# A nanobody against peptide deformylase, mutation by mutation

A metal-binding cysteine marked this site on peptide deformylase, the enzyme that removes the formyl group from newly made proteins. Every structure here was predicted, and every effect rests on a computed assessment of the interface rather than a measurement.

Target sequence: MALRKIVEQGEECLTKVCRPVEAFNRRLHDLLDDMAETLQNANGAGLAAPQVGVLRRACLVLDEKTEQYLELVNPVIIQQSGEQTGLEGCLSVPGKWGIVTRPNHVRVRAQDRNGKWFEVEGEGLTARAFCHEIEHLDGHLYTEHIDHFLTEEELRDYLEAEEQEAE

Starting nanobody: QVQLVESGGGMVQPGGSLRLSCAASGFSIGLNLMSWVRRAPGKGPEWVSTINQGGGSTSYADSVKGRFTISRDNAKNTLYLQMNSLKPEDTALYYCATRGLGVSGGRTHWGQGTQVTVSS

A model of the two together, with the target as the first chain:
Amino acid sequence: MALRKIVEQGEECLTKVCRPVEAFNRRLHDLLDDMAETLQNANGAGLAAPQVGVLRRACLVLDEKTEQYLELVNPVIIQQSGEQTGLEGCLSVPGKWGIVTRPNHVRVRAQDRNGKWFEVEGEGLTARAFCHEIEHLDGHLYTEHIDHFLTEEELRDYLEAEEQEAE
Amino acid sequence: QVQLVESGGGMVQPGGSLRLSCAASGFSIGLNLMSWVRRAPGKGPEWVSTINQGGGSTSYADSVKGRFTISRDNAKNTLYLQMNSLKPEDTALYYCATRGLGVSGGRTHWGQGTQVTVSS
């Protein structure tokens, strides 16, 4: 039923370390459902619970292969390899973008909404989103990995280069 | 489900004007970068213009700068492209796009496009 308000940079909850989820109950399920609606409305690739003001270790990441949201409760990166350097932004830092280097391949161990452990792998955008969202659970923003936000000219140049690559 | 539907294309004489619209559904354009991209016959995609989430920052390809104006109406969930002083070189299929750049934008979505033909 509910879109949740996405908190923005400057809010204290974005700087806090989130507590593990211990109860896999209706409250958790409602949070995950609300986060999915919020993420879909934003057309985003990931959302972490602190971005909606909840200090619990839960996040959603778009799996590009299936086009479904992975629900990651108590997630931990257990393997990573490779590198990718590219544009990254955050729903909590609206209108701004930076260039961030991340692993190109990431394996995550997490619980589903019922507390069952599973593992999932991602590459590219999904791998970037795993890193991005799990950092939110530790109180970190992607802005810690950049030297500056892109100017409008830099963003324009990036978009033009991306168009040439898409041919 | 995400949908982008362009309209407002057509045939126009050199020097004329057209206004393109892109109606979005399944998400809020107010949280996304929005772009216009065009594809001329026999050519690859060419970026035309981008507008930021709030509408206060716009950018344009050199080939259209001063002639085209991008705008958005977040309350109507609609993106616009006002095209003035049209040239035969502007003939193309025009797409509206969400730009899924990194984590914030998610995946890129495209509309079906609307044809603009500037002839004679």
């Amino acid at each position: 039923m509910a879109l949740r308000k996405i908190v923005e940079q400057g809010e204290e909850c974005l700087t806090k370390v989130c507590r593990p989820v211990e109860a896999f109950n209706r409250r958790l399920h409602d949070l995950l459902d609300d986060m999915a609606e919020t993420l879909q409305n934003a057309n985003g690739a990931g959302l972490a619970a602190p971005q909606v003001g909840v200090l619990r270790r839960a996040c959603l990441v778009l799996d590009e292969k299936t086009e479904q949201y992975l629900e990651l409760v108590n997630p931990v990166i257990i393997q990573q390899s490779g590198e990718q350097t590219g544009l990254e932004g955050c729903l909590s830092v609206p209108g701004k973008w930076g260039i961030v280097t991340r692993p190109n391949h990431v394996r995550v161990r997490a619980q589903d909404r019922n507390g069952k452990w599973f593992e999932v792998e991602g590459e590219g955008l999904t791998a970037r989103a795993f890193c991005h969202e799990i950092e939110h659970l530790d109180g970190h923003l992607y802005t810690e990995h950049i030297d500056h936000f892109l100017t409008e000219e830099e963003l324009r140049d990036y978009l033009e280069a991306e168009e040439q690559e898409a041919e | 489900q995400v949908q982008l539907v362009e309209s407002g294309g057509g045939m126009v004489q050199p020097g004329g004007s057209l206004r393109l619209s892109c109606a979005a559904s399944g998400f809020s354009i107010g949280l996304n970068l929005m772009s216009w991209v065009r594809r001329a016959p026999g050519k690859g995609p060419e970026w035309v213009s981008t507008i930021n989430q709030g509408g206060g920052s716009t950018s344009y390809a050199d080939s259209v700068k001063g002639r085209f104006t991008i705008s958005r109406d977040n309350a109507k969930n609609t993106l616009y492209l006002q095209m003035n002083s049209l040239k035969p070189e502007d003939t193309a299929l025009y797409y509206c796009a969400t730009r899924g750049l990194g984590v914030s934008g998610g995946r890129t979505h495209w509309g079906q496009g609307t044809q603009v033909t500037v002839s004679s």

Numbering ran sequentially along each chain, without an antibody scheme. At the start, the binder's CDR3 reached toward that cysteine, target C90, while CDR1 lay along target Q40 to N43. CDR2 and the framework met the target's C-terminal helix. Each trial was made on the best design so far, called the template, and compared with it.

## Trial 1: G26→Q and S59→K

With G26→Q in CDR1 and S59→K in CDR2, predicted affinity decreased sharply. Binder K59 formed a salt bridge with target E152, but position 26 lost its backbone hydrogen bond to target Q40. The pose shifted, and binder R99 lost its salt bridge to target E163. The rearrangement may have cost more than the new contacts supplied.

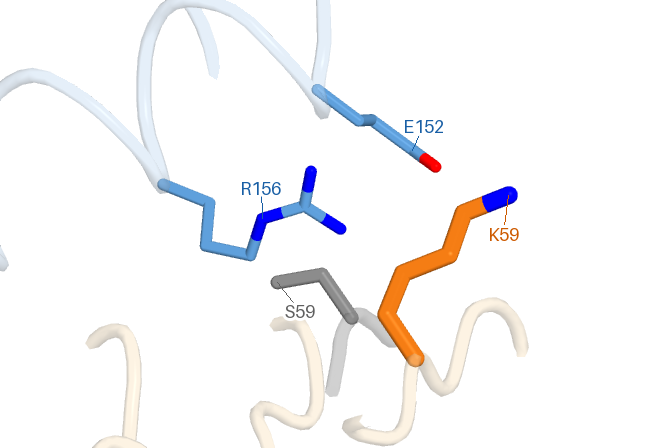
S59→K beside target E152 and R156, with the old side chain gray, the new one orange and target residues blue. Throughout, dashed lines are the polar contacts of just the one model drawn; the text goes by what most predictions agree on, which may be fewer bonds.

## Trial 2: G26→A and Q53→R

The variant carrying G26→A and the CDR2 mutation Q53→R underperformed in silico. Alanine kept the backbone bond to target Q40, and arginine lay against target P94, where glutamine had only grazed target G95 and W97. These contacts did not explain the decline.

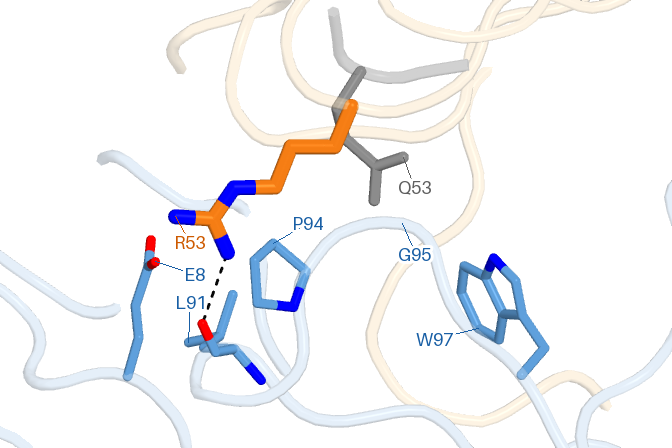
Q53→R with target P94, G95 and W97.

## Trial 3: F27→R and L101→G

Combining F27→R in CDR1 with L101→G in CDR3 was predicted to be severely damaging. In the template, F27 rested on target N43, and L101 on target L87, W97 and L159. The variant could not be placed reliably. Losing two hydrophobic side chains was a plausible cause, though their shares could not be separated.

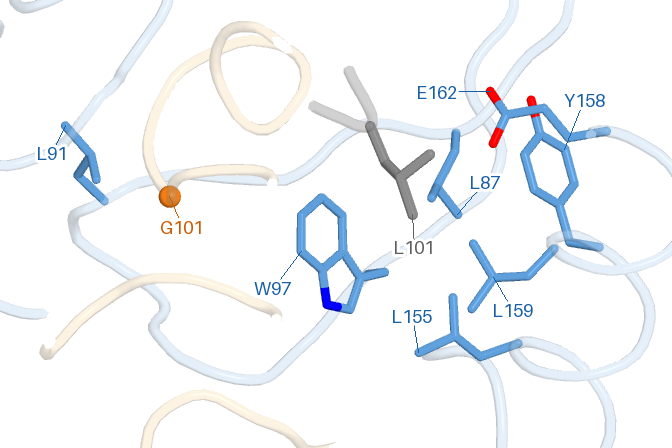
L101→G laid onto the template's pose, near target L87, W97 and L159.

## Trial 4: T58→N, V103→L and G106→Y

T58→N in CDR2, with V103→L and G106→Y in CDR3, was predicted to be tolerated. Binder N58 made no lasting contact, and L103 kept valine's backbone bond to target A45. The tyrosine added a backbone bond to target N43 and packing against target G44, A45, L62 and L125, while binder S104 left target C90. With no net benefit, the starting design remained the template.

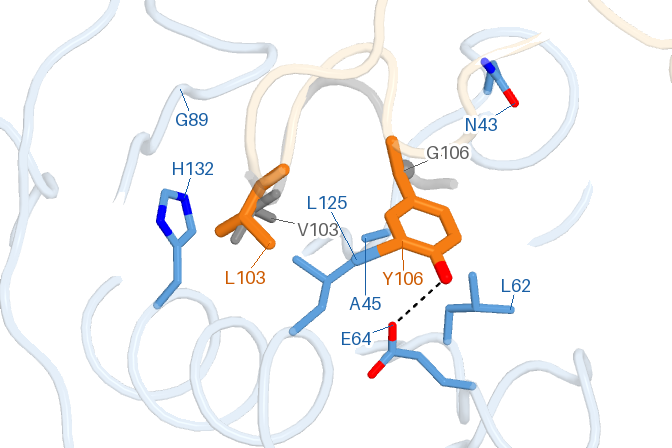
V103→L and G106→Y among target N43, A45, L62, L125 and H132.

## Trial 5: L31→Y and Q53→E

After L31→Y in CDR1 and Q53→E in CDR2, the modelled interface improved. Leucine had packed against target A42 alone, whereas tyrosine also reached target I6 and L91, a hydrophobic patch that probably suited a broad ring. Binder E53 hydrogen-bonded to the backbone of target G95. Either mutation could have been responsible, and both entered the template.

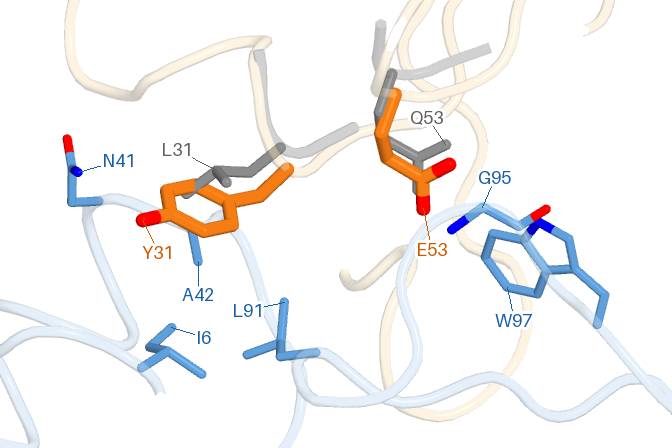
L31→Y and Q53→E with target I6, A42, L91 and G95.

## Trial 6: R107→V

On its own, R107→V in CDR3 left predicted affinity essentially unchanged. Valine still touched target L62 and kept one of the backbone bonds to target N43, suggesting that arginine's charge contributed little. The template retained arginine.

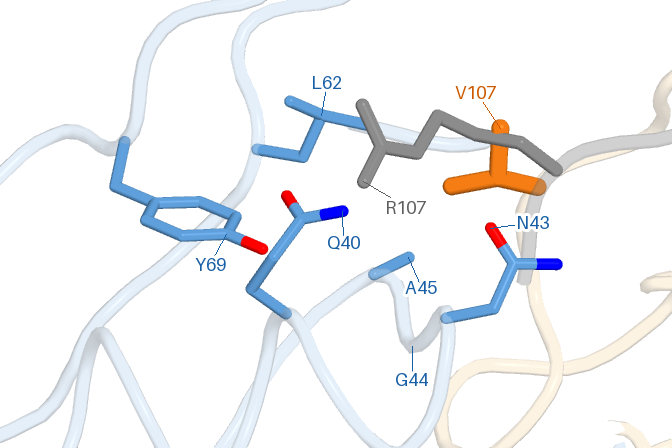
R107→V near target N43 and L62.

## Trial 7: F27→Q, Y31→Q and G105→M

F27→Q and Y31→Q in CDR1, together with G105→M in CDR3, made the modelled interaction much weaker. No dependable pose emerged. The glutamines removed rings that had covered target N43, I6, A42 and L91, and methionine added bulk where glycine had skimmed target N43 and W97. Lost packing and crowding were both possible causes.

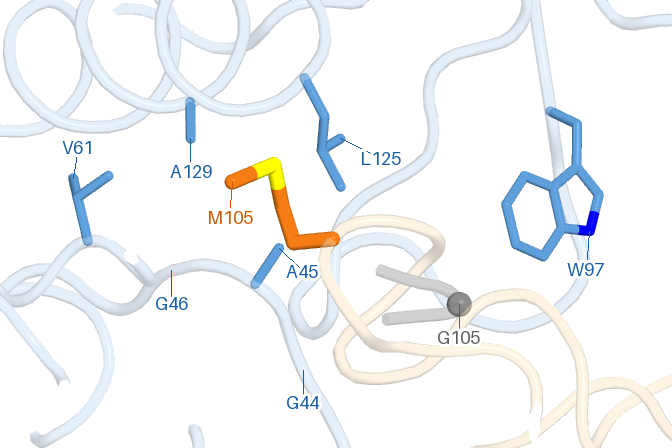
G105→M superimposed on the template's pose, with target G44, A45, W97 and L125.

## Trial 8: R99→N, V103→Q and R107→Y

The CDR3 mutations R99→N, V103→Q and R107→Y together underperformed the template in silico. Position 99 lost its salt bridge to target E163, and position 107 its backbone bonds to target N43. Position 103 gave up its bond to target A45 and its packing against target E88, R128, A129 and H132. All the replacements made only glancing contacts, so the loop appeared to have loosened.

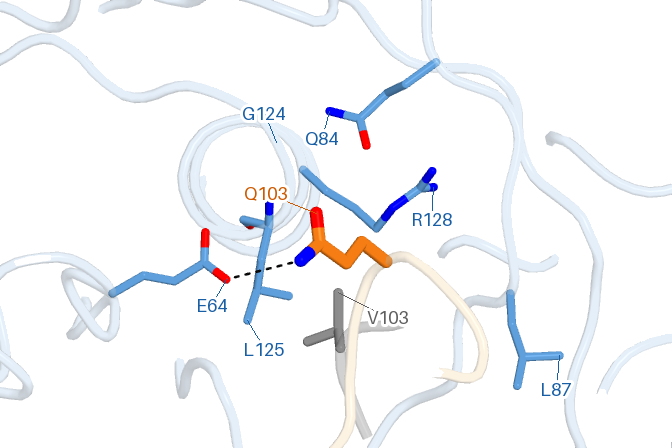
V103→Q near target L87, L125 and R128, with the old binder laid onto the new pose.

## Trial 9: S59→K

When S59→K was made alone, predicted affinity decreased. Serine had scarcely reached target R156, whereas lysine lay against both it and target E152, this time without a salt bridge. Binder R107 also lost a backbone bond to target N43. A long, positive side chain was probably a poor neighbour for the target's arginine.

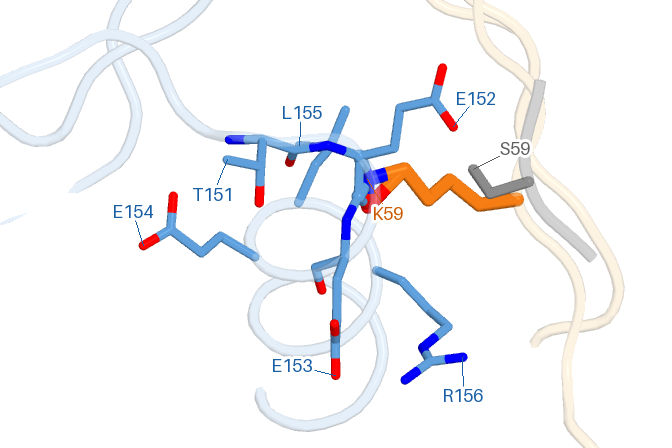
S59→K against target E152, L155 and R156.

## Trial 10: G56→Y, R99→K and G105→R

With G56→Y in CDR2 and R99→K and G105→R in CDR3, the modelled interface deteriorated. The tyrosine found no consistent partner. Binder K99 preserved the salt bridge to target E163 and R105 added one to target E162, but binder S104 lost its contacts with target G89 and C90. Replacing the flexible glycine at 105 may have disturbed the loop.

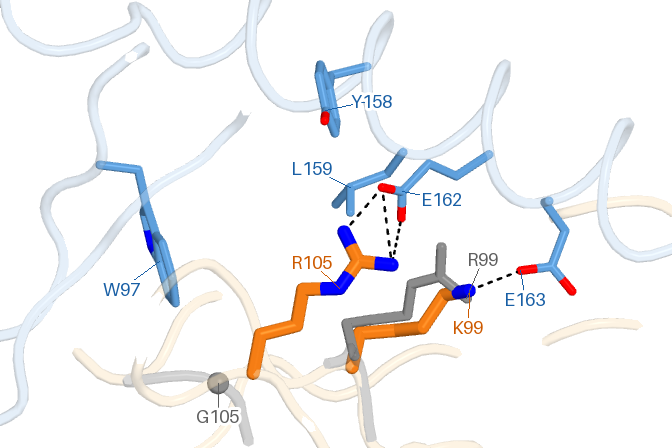
R99→K and G105→R with target W97, E162 and E163.

## Trial 11: Y31→F and L101→I

The conservative pair Y31→F and L101→I performed about as well as the template in silico and was not adopted. Phenylalanine covered the same target patch, so the tyrosine hydroxyl seemed dispensable. Isoleucine retained target W97 but lost target L87, Y158 and L159. The binder's backbone bonds to target A45 and G89 also disappeared, at surprisingly little apparent cost.

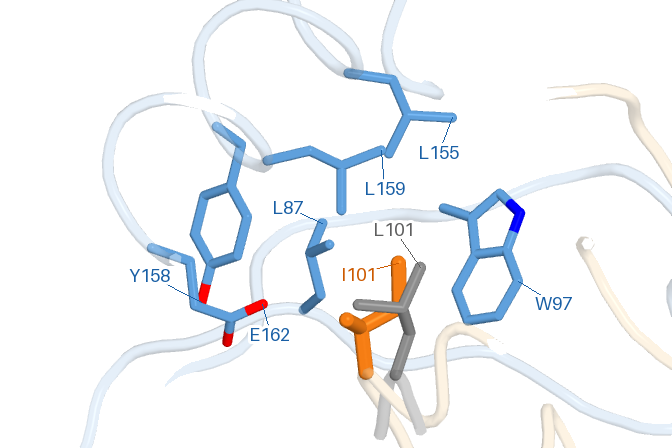
L101→I among target L87, W97, Y158 and L159.

## Trial 12: N52→L, R107→V and T108→D

N52→L in CDR2, combined with R107→V and T108→D in CDR3, was predicted to be advantageous. Asparagine had only brushed target G95, while leucine packed against target L155, a contact that binder L33 gave up. Neighbouring binder E53 settled onto target P94 and G95 and hydrogen-bonded to target W97. Binder D108 had no stable contact, and V107 had been neutral alone, making leucine the likeliest contributor, although it was not isolated. All three were carried forward.

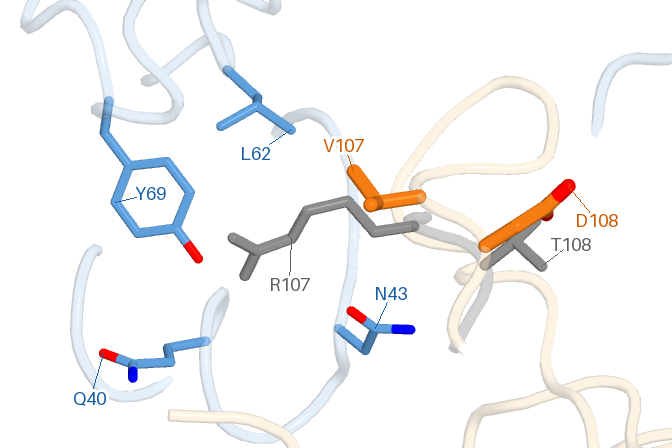
R107→V and T108→D with target Q40, N43 and L62.

## Trial 13: T50→L

The single CDR2 mutation T50→L increased predicted affinity greatly and joined the template. Threonine had made no persistent contact, whereas leucine reached target L155 and R156 on the C-terminal helix. Binder L33 regained target L155 as binder L52 left it, and framework R39 formed a salt bridge with target E163. The longer, nonpolar side chain probably filled a gap against the helix.

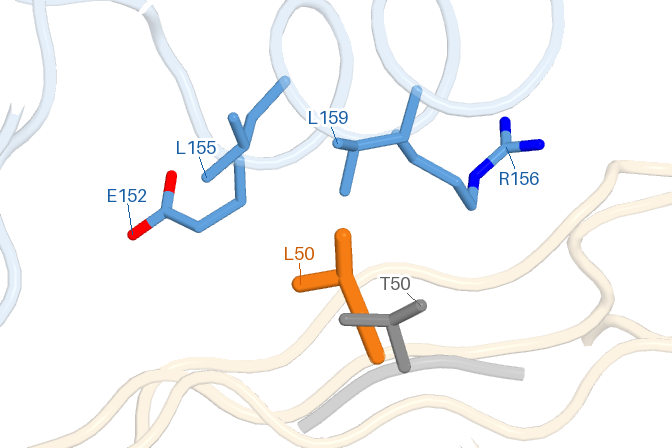
T50→L facing target L155, R156 and L159.

## Trial 14: F27→L and S59→Y

Under F27→L and S59→Y, the modelled interface deteriorated badly. Leucine still met target N43, and tyrosine kept serine's contacts with target E152 and R156 while adding target E153. The losses lay elsewhere: binder S28 lost a hydrogen bond to target N41, and binder R39 and P45 let go of target E163. Bulk at 59 may have unsettled the fit along the helix, consistent with the lysine trials, but the missing ring at 27 could also have mattered.

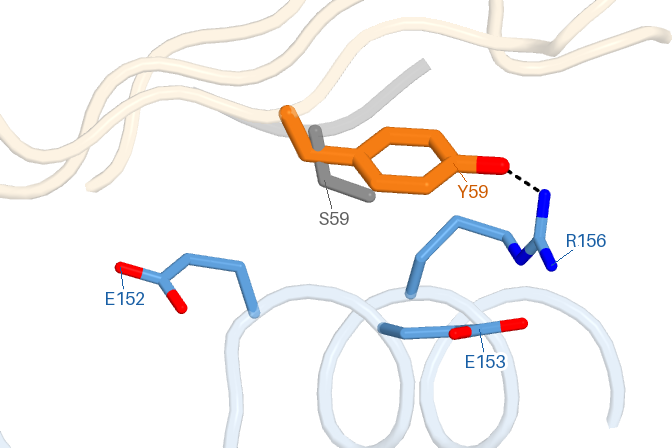
S59→Y beside target E152, E153 and R156.

## Trial 15: N32→L, G102→I and S104→R

N32→L in CDR1, with G102→I and S104→R in CDR3, weakened the modelled interaction. Leucine could not reproduce asparagine's hydrogen bonds to target A42 and N43. The template's CDR3 by now sat differently from the start, with L101 bonded to target A45, G102 to target H132 and S104 to target R128. Those hydrogen bonds were lost too, and isoleucine's new packing around target H132 apparently did not compensate.

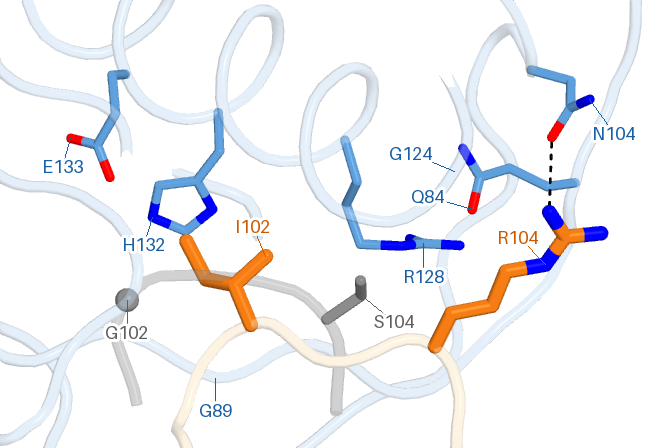
G102→I and S104→R near target G89, R128 and H132, with the old binder laid onto the new pose.

## Trial 16: V103→N

V103→N in CDR3 was predicted to be tolerated, with no gain, and the template stood. Valine had packed against target A45, L125, A129 and H132, whereas asparagine made only light contacts. That packing therefore seemed to matter little in this pose.

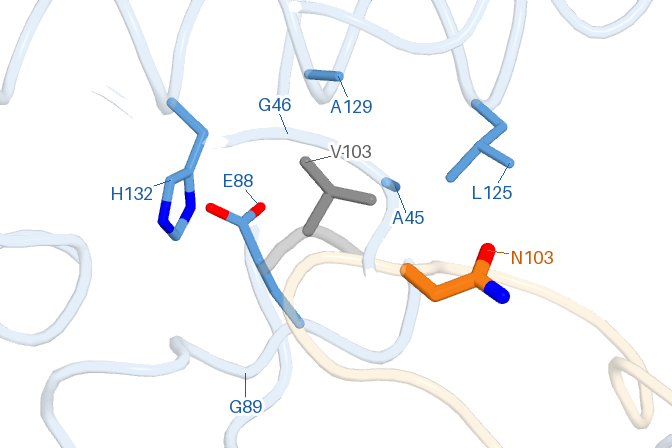
V103→N among target A45, L125, A129 and H132.

## The final design and what the target wants

The best design came from trial 13 and far outperformed the start in silico, with a confidently predicted interface. It carried L31→Y, T50→L, N52→L, Q53→E, R107→V and T108→D.

Final sequence: QVQLVESGGGMVQPGGSLRLSCAASGFSIGYNLMSWVRRAPGKGPEWVSLILEGGGSTSYADSVKGRFTISRDNAKNTLYLQMNSLKPEDTALYYCATRGLGVSGGVDHWGQGTQVTVSS

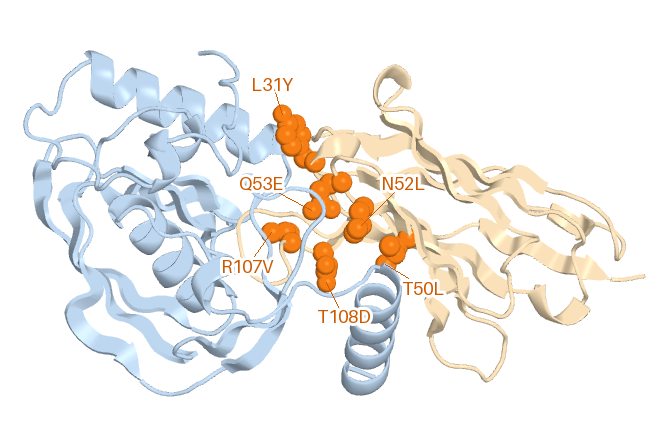
The final complex, with the target pale blue, the binder pale orange and side chains that differ from the start as orange spheres.

Most clearly, the predictions favored leucine at binder position 50, against target L155 and R156. Framework W47 lay along the same helix, and binder R39 and R99 paired with the target's acidic end. They also favored an aromatic ring at 31 over target I6, A42 and L91, leucine at 52, and glutamate at 53 beside target G95 and W97, although these gains came in combinations.

Other combined trials suggested keeping the binder's phenylalanine at 27, a branched hydrophobic residue at 101 against target W97, hydrogen-bonding side chains at 32 and 104, and glycines at 102 and 105. Binder positions 103 and 107 accepted some substitutions. The predictions argued against enlarging serine 59, and against adding a salt bridge or bulk at the expense of the surrounding hydrogen bonds and packing.